The target is a histidine kinase from Alphaproteobacteria.

Target sequence: MTDTVLIVEDELFVVLDLEDLIAEEGFAVSAHCGTVAATMRAIERQRPVCAILDVRLPDGEVFPAADRMQEMKVPLIFHSGHANENALRTRYPDAQICPKPSSPSHLREALKKAVGRTA

Starting antibody Fv, with each chain numbered sequentially: VH: EVQLVESGGGLVQPGGSLRLSCAASGFTFSDSYMNWVRQAPGKGLEWVSWIGKSGALTYYADSVKGRFTISRDNAKNSLSLQMNSLRDEDTAVYYCARWGRDSDGYPVNVWGQGTTVTVSS VL: DIQMTQSPSSVSASVGDRVTITCRASQGNDVGLAWYQQKPGKAPKFLIYAASNLLSGVPSRFSGSGSGTDFTLTISSLQPEDFATYYCLQFPPESMTFGGGTKVEIK

Co-folded model of the target and the binder:
């Protein structure tokens, strides 16, 4: 099992901020994906230890990929400014939700919980 | 005013070492991604390395991996490039470059004036 | 490292001409594609980020397009101050590579 985090986000500086935070916590990034299509390819190639997801992407909403990752038991962190939090909690009851903008400490805490939640 | 000032260039023999520095002012240094970019005489631009805001995340071009080390000191607003095992092909002007956002969130483009490294016997 | 193929390597053009420069990445994403302008003896100037977004102060005659691996910089009506070398750049997080450059020269 690899300790790699998947980033699903289409904004460059958000991706860089997340990469920097993940590296500070001692993890690697398995991929950064800016589309739902790229995300589907990435998760079939390698199972991440958790994923940080924006909801809206250029080719639609992330839900097909999020559903697949939930089937794979990948912990999910939703990082979005346009999400209906109640709908997300109904569909993904074990996921964490970090609304944009989230503080680095809030995102770090969510990452730690996601990667250590069964240990 | 935003400034980046490189220093530490000079003449060095092949196999030698050199440490470049970049002094930053006029912006919040710890909120910026920092880069070294070089340009050999008469050649195009070549990215060398970049470093994340905290210094935890670093990346290197294949041509310098294992020989160069990028680092930053956010307390001193300084960026460094330690260059070891220097080769003739490392001869270039080395630019310090900032990637960041202004107060309105737009990307900013800041480069220093460059410092010259010459690797020659 | 990602390979960036930029073409043409040079172009001779007159003031008022439309100039098109292309970049092809061996792997890429439009999120990280940027364009730079460099004049002799000067540091490069950042023109376009995320393939198509102009930086503040960049004239509207500059435009960028493309996605995936194929990208284009267009100057719709060349001005005397536009004679320079232009570079594309693929940004992190995986790799960062400049194209080989395109020198735009006065005809």
């Amino acid at each position: 099992m690899t300790d790699t985090v998947l980033i699903v986000e289409d904004e460059l500086f958000v991706v860089l901020d997340l990469e920097d935070l993940i590296a500070e916590e001692g993890f690697a990034v398995s991929a950064h994906c800016g589309t739902v299509a790229a995300t589907m390819r990435a998760i079939e190639r390698q199972r991440p230890v958790c994923a940080i997801l924006d909801v809206r992407l250029p080719d639609g909403e992330v839900f097909p990929a999020a559903d697949r990752m939930q089937e794979m038991k990948v912990p999910l962190i939703f990082h979005s400014g346009h999400a209906n939090e109640n709908a997300l909690r109904t569909r993904y009851p074990d996921a964490q939700i970090c609304p944009k903008p989230s503080s680095p400490s809030h995102l770090r805490e969510a990452l730690k919980k996601a990667v250590g939640r069964t240990a | 005013e935003v400034q980046l000032v490189e220093s530490g260039g000079g003449l060095v023999q092949p196999g030698g070492s050199l440490r470049l520095s970049c002094a930053a002012s006029g912006f919040t240094f710890s909120d910026s991604y920092m880069n070294w970019v070089r340009q050999a005489p008469g050649k195009g631009l070549e990215w060398v390395s970049w470093i994340g805001k905290s210094g935890a995340l670093t990346y290197y071009a294949d041509s310098v991996k294992g020989r160069f080390t990028i680092s930053r000191d956010n307390a001193k607003n300084s960026l460094s490039l330690q260059m070891n095992s220097l080769r003739d092909e490392d001869t270039a002007v080395y630019y310090c470059a900032r990637w960041g956002r202004d107060s309105d969130g737009y990307p900013v483009n800041v480069w220093g004036q460059g410092t010259t490294v010459t690797v020659s016997s | 490292d990602i390979q960036m193929t930029q073409s043409p390597s040079s172009v001779s053009a007159s003031v008022g001409d439309r100039v098109t420069i292309t970049c092809r990445a061996s792997q890429g994403n439009d999120v990280g594609l940027a364009w730079y302008q460099q004049k002799p003896g000067k540091a490069p100037k950042f023109l376009i980020y995320a393939a198509s977004n102009l930086l503040s102060g960049v004239p509207s005659r500059f435009s960028g397009s493309g996605s995936g691996t194929d990208f284009t910089l267009t100057i719709s009506s060349l001005q005397p101050e536009d004679f320079a070398t232009y570079y594309c750049l693929q940004f992190p997080p995986e790799s960062m590579t400049f194209g080989g450059g395109t020198k735009v020269e006065i005809k």

All structures and binding outcomes here come from computation rather than experiment.

## Mutant 1

Problem: What follows from heavy-chain L57A in CDR-H2 plus light-chain P92L in CDR-L3?

Solution: The pair is predicted to be tolerated, without gain, so the starting design remains the current lead. Alanine gives up leucine's packing against target E19 and A23, while light-chain L92 only grazes target H32. A new hydrogen bond from heavy-chain S54 to target D20 may compensate.

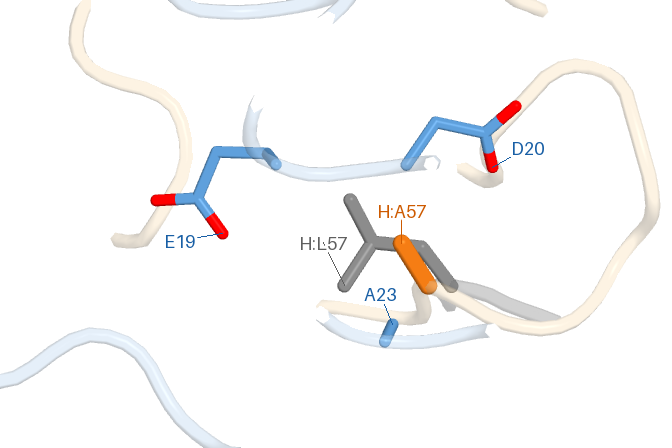
Heavy-chain L57A near target E19, D20 and A23, with the old side chain gray, the new one orange and target residues blue. In every panel, a dashed line is a polar contact in that particular model; the discussion ignores those that don't recur across predictions.

## Mutant 2

Problem: Does light-chain P93V in CDR-L3 help?

Solution: Predicted binding is about the same, and proline stays. Valine keeps the contacts with target E19 and H32 and adds V15 and L16, so touching more residues is not necessarily an advantage.

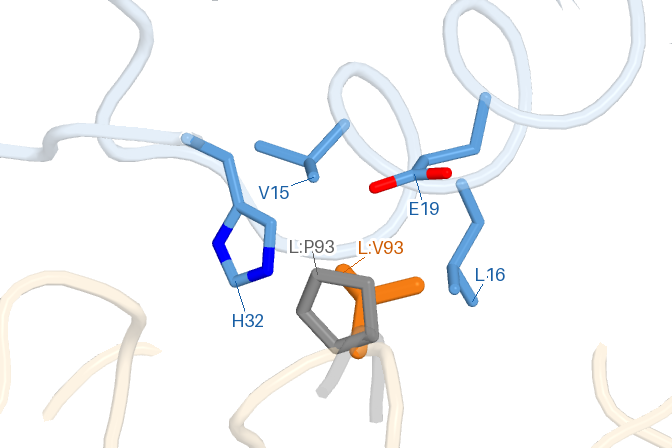
Light-chain P93V beside target V15, L16, E19 and H32.

## Mutant 3

Problem: How do heavy-chain Y33W in CDR-H1 and Y59R in CDR-H2 fare together?

Solution: They come out about level in the prediction and are not kept. Tryptophan lies against target L16 and D17 but loses tyrosine's hydrogen bonds to them and its contact with F13. Arginine, despite its charge, only brushes target E19, to which heavy-chain Y59 hydrogen-bonds.

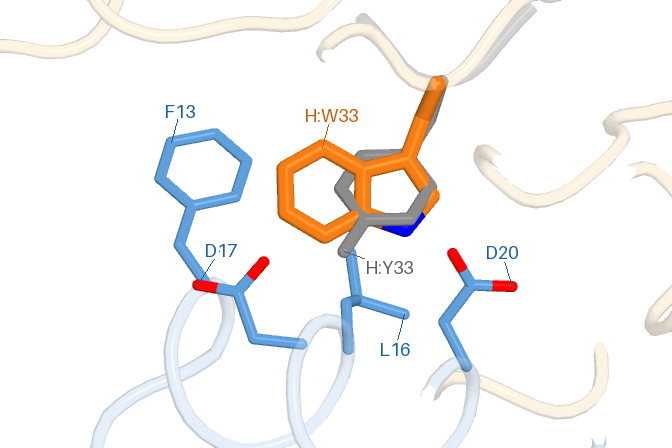
Heavy-chain Y33W with target F13, L16, D17 and D20.

## Mutant 4

Problem: What about heavy-chain Y59L with G100A in CDR-H3?

Solution: The mutant roughly ties in silico, leaving the current lead unchanged. Leucine cannot make the hydrogen bond to target E19, suggesting that this bond is dispensable. Alanine, like glycine, hardly reaches target F13.

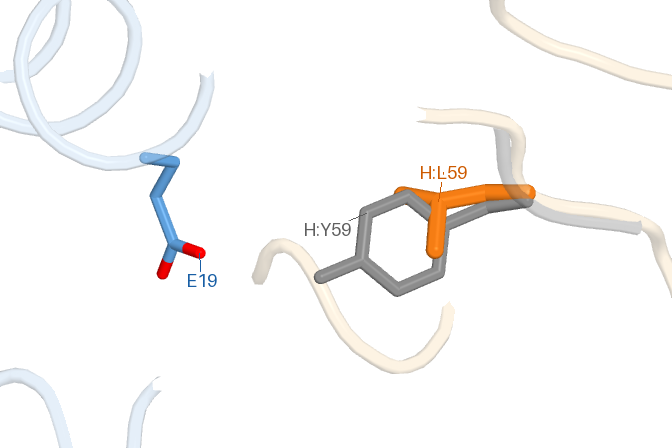
Heavy-chain Y59L near target E19.

## Mutant 5

Problem: What do light-chain F91R and E94S do in CDR-L3?

Solution: Together they are predicted to be neutral and are set aside. Position 91 trades packing on target L12 for contact with L16 and a salt bridge to E19. Meanwhile, serine drops glutamate's hydrogen bond to target H32, and heavy-chain Y59 loses its bond to target E19. Gains and losses may cancel.

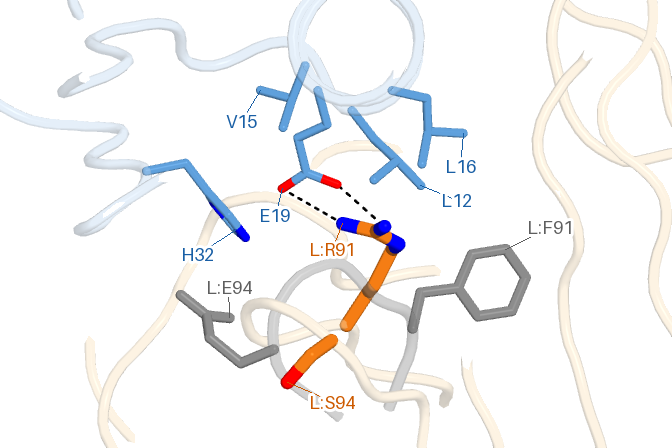
Light-chain F91R and E94S with target L12, V15, L16, E19 and H32.

## Mutant 6

Problem: How does CDR-H2 respond to heavy-chain A56N and L57K?

Solution: This mutant is a poorer predicted binder and is dropped. In the current lead, alanine makes no lasting target contact and leucine rests against target E19 and A23. The mutant cannot be placed reliably, so the cause is unclear.

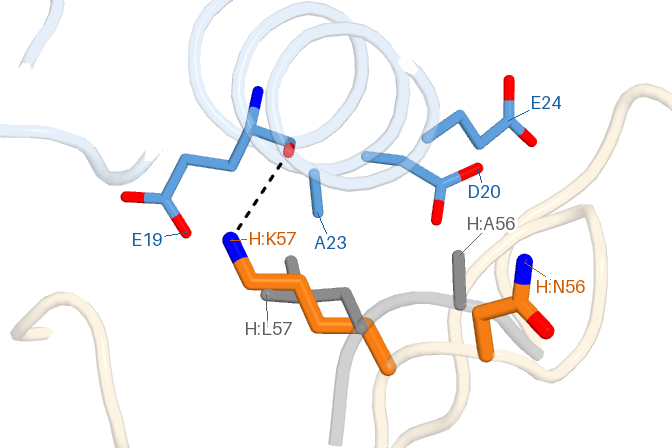
Heavy-chain A56N and L57K near target E19, D20, A23 and E24.

## Mutant 7

Problem: Does heavy-chain P107N in CDR-H3 matter?

Solution: It is predicted to be tolerated, but brings no benefit and is not adopted. Asparagine loses proline's contact with target F13, perhaps cheaply because heavy-chain Y33, W99 and R101 also cover that ring.

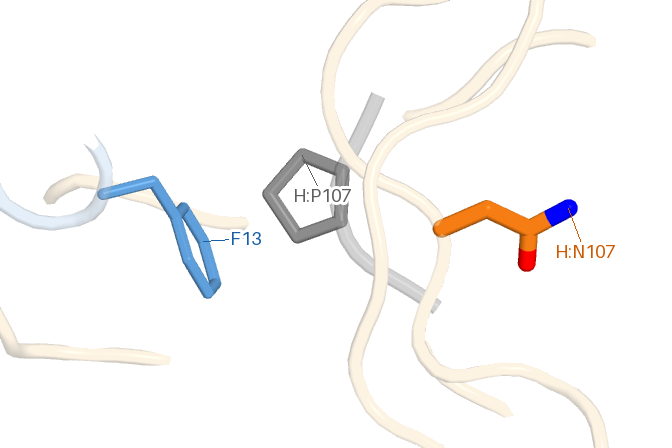
Heavy-chain P107N beside target F13.

## Mutant 8

Problem: What is the effect of light-chain E94T?

Solution: Computed binding hardly moves, and glutamate stays. Threonine loses the hydrogen bond to target H32, which appears to contribute little in this setting.

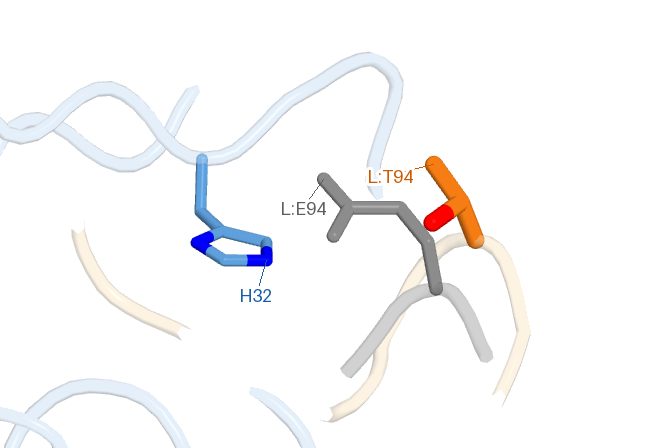
Light-chain E94T near target H32.

## Mutant 9

Problem: How does light-chain F91R perform alone?

Solution: It comes out far ahead in the prediction and becomes the current lead. Where phenylalanine touches target L12, arginine lies along L16, forms a salt bridge with E19 and makes a backbone hydrogen bond to H32. Its long, positively tipped side chain plausibly suits this mixed hydrophobic and acidic surface.

Heavy-chain W99 picks up target L12, light-chain V31 reaches target V15, and light-chain N29 hydrogen-bonds to target H32, although heavy-chain Y59 loses its bond to target E19. Comparison with mutant 5 suggests that light-chain E94S masks the benefit.

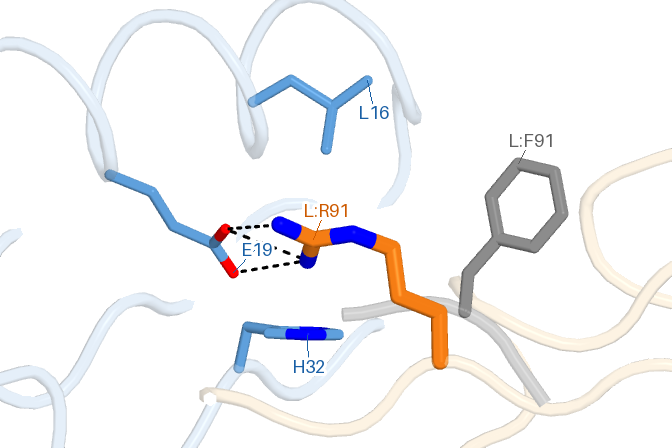
Light-chain F91R with target L16, E19 and H32, the old binder laid onto the new pose.

## Mutant 10

Problem: What happens with light-chain R91Q and P92F?

Solution: The pair underperforms badly in silico and is rejected. Glutamine touches target L12 but loses arginine's contacts with L16, E19 and H32, while phenylalanine settles against H32. The missing salt bridge is a likely cause, though the changes are not tested separately.

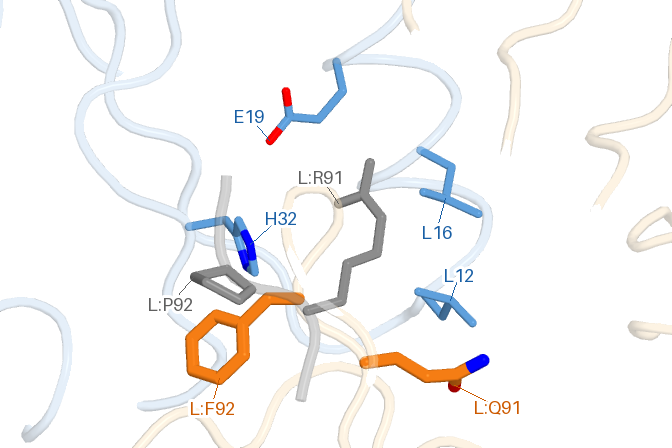
Light-chain R91Q and P92F with target L12, L16, E19 and H32.

## Mutant 11

Problem: How do heavy-chain W50Y and G52H in CDR-H2 compare with the current lead?

Solution: They are predicted to destabilize the complex greatly, and neither is kept. In the current lead, tryptophan covers target L16 and glycine just reaches D20. A smaller ring at 50 or crowding at 52 could be responsible, but there is no dependable mutant structure to show it.

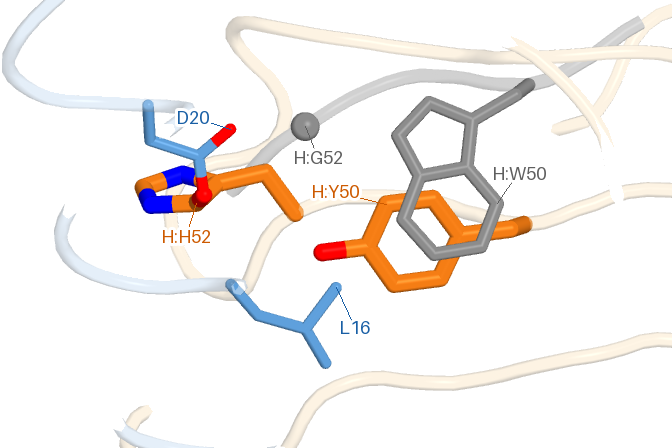
Heavy-chain W50Y and G52H near target L16 and D20.

## Mutant 12

Problem: What comes of heavy-chain S54T and L57V in CDR-H2?

Solution: The mutant is a better predicted binder and takes over as the current lead. Threonine preserves serine's hydrogen bond to target E24, while packing at 57 moves from target E19 and A23 to A23 and E24. The compact, beta-branched side chains may fit this end of the helix better, but neither can be credited alone.

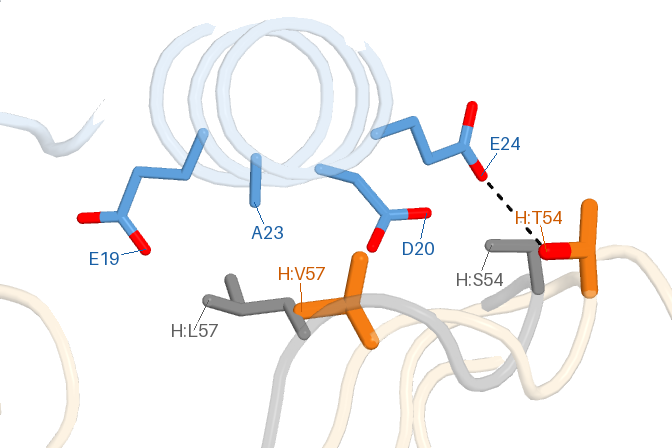
Heavy-chain S54T and L57V with target E19, D20, A23 and E24.

## Mutant 13

Problem: What does heavy-chain R101I do in CDR-H3?

Solution: It is predicted to be very damaging, so arginine stays. Arginine lies against target F13, and the shorter, uncharged isoleucine may suit that ring and its acidic surroundings less well. The mutant's placement is too uncertain to confirm this.

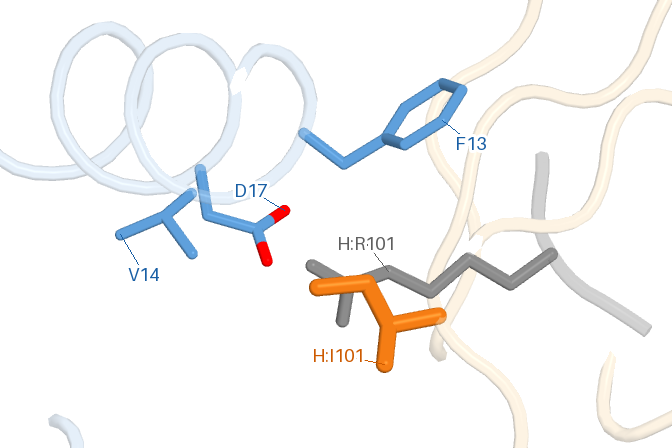
Heavy-chain R101I near target F13, V14 and D17.

## Mutant 14

Problem: How does heavy-chain V57L combine with light-chain P92L?

Solution: The mutant falls far behind in the prediction and is discarded. In the current lead, valine contacts target A23 and E24, and proline skims H32. The mutant has no trustworthy pose, and both leucines are accommodated in earlier designs, so contacts leave the drop unexplained.

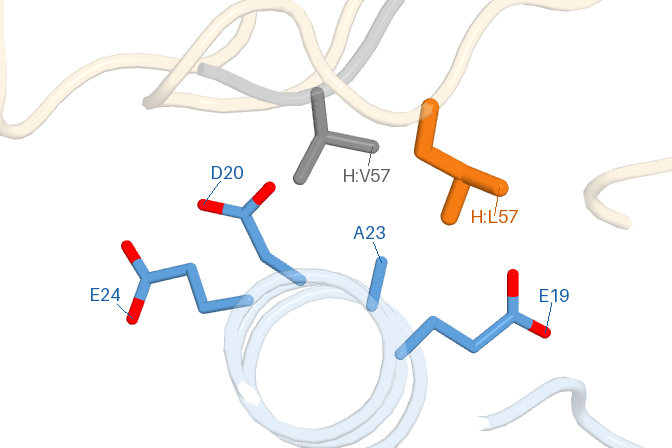
Heavy-chain V57L near target E19, D20, A23 and E24.

## Mutant 15

Problem: Does heavy-chain G100V in CDR-H3 make a difference?

Solution: It performs about equally in silico, and glycine stays. Either residue only grazes target F13. Light-chain E94 gains a hydrogen bond to the backbone of target V29, while heavy-chain W99 and light-chain Y49 lose contact with target L12, possibly an even trade.

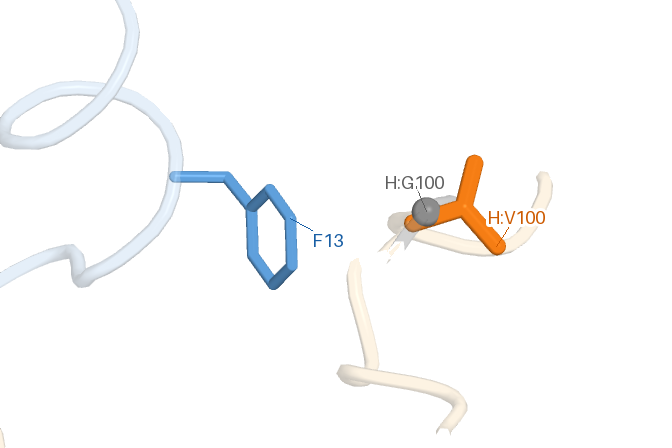
Heavy-chain G100V beside target F13.

## Mutant 16

Problem: What results from heavy-chain Y33A in CDR-H1 with T54N in CDR-H2?

Solution: This is a much poorer predicted binder and is not retained. Alanine removes the tyrosine that packs against target F13, L16 and D20 and hydrogen-bonds to L16 and D17. With no reliable model, the fate of threonine's bond to target E24 is unknown, as is each change's share of the loss.

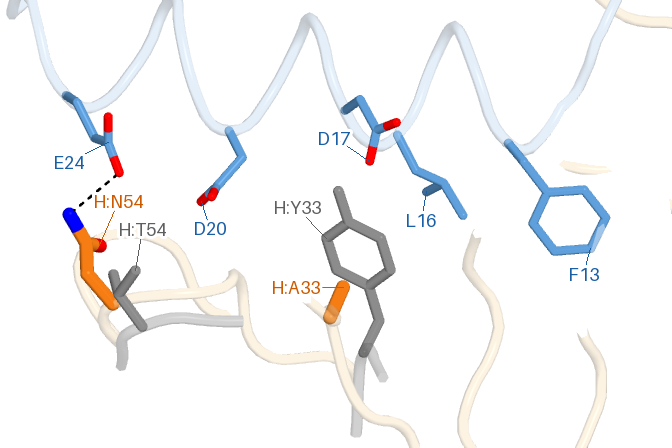
Heavy-chain Y33A and T54N with target F13, L16, D17, D20 and E24.

## Mutant 17

Problem: How does heavy-chain Y33M fare alone?

Solution: It comes out far behind in the prediction, so tyrosine stays. Methionine touches target L16, D17 and D20 but loses F13 and the hydrogen bonds. The pose shifts: heavy-chain W99 leaves target L12 and L16, and heavy-chain R101 exchanges target F13 for V14 and a salt bridge to E11. Since tryptophan is tolerated in mutant 3, an aromatic ring may matter more than the hydroxyl.

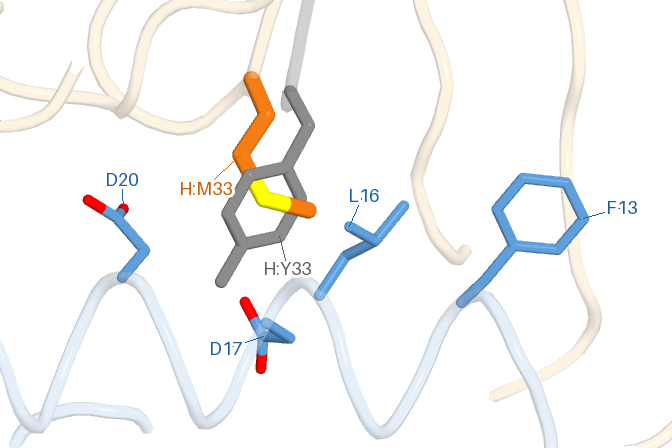
Heavy-chain Y33M with target F13, L16, D17 and D20, the old binder laid onto the new pose.

## What the predictions favor

The best design is mutant 12, carrying light-chain F91R and heavy-chain S54T and L57V. It is a far better predicted binder than the start, with a confidently modelled interface.

Final sequence: VH: EVQLVESGGGLVQPGGSLRLSCAASGFTFSDSYMNWVRQAPGKGLEWVSWIGKTGAVTYYADSVKGRFTISRDNAKNSLSLQMNSLRDEDTAVYYCARWGRDSDGYPVNVWGQGTTVTVSS VL: DIQMTQSPSSVSASVGDRVTITCRASQGNDVGLAWYQQKPGKAPKFLIYAASNLLSGVPSRFSGSGSGTDFTLTISSLQPEDFATYYCLQRPPESMTFGGGTKVEIK

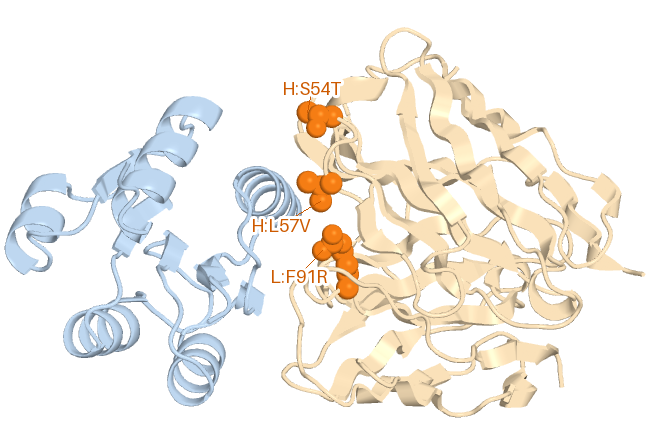
The final complex, with the target pale blue, the binder pale orange and side chains that differ from the start as orange spheres.

The predictions favor covering hydrophobic target L12, F13 and L16 while pairing with the acidic residues beside them. The clearest preference is arginine at light-chain 91, reaching target L16 and E19, with light-chain E94 retained. Heavy-chain 33 appears to need an aromatic ring, and heavy-chain 101 favors arginine over isoleucine. Heavy-chain W50 and W99 add hydrophobic cover, and heavy-chain K53 pairs with target D17. Near target A23 and E24, the favored combination is a small hydrogen-bonding residue at heavy-chain 54 and a compact hydrophobic one at 57.

Heavy-chain 59, 100 and 107 and light-chain 93 accept the changes tried without predicted gain. The predictions argue against nonaromatic residues at heavy-chain 33, replacing either key arginine, and the heavy-chain pairs W50Y with G52H and A56N with L57K. They also disfavor heavy-chain V57L with light-chain P92L, a reminder that residues tolerated in one design may not be tolerated in another.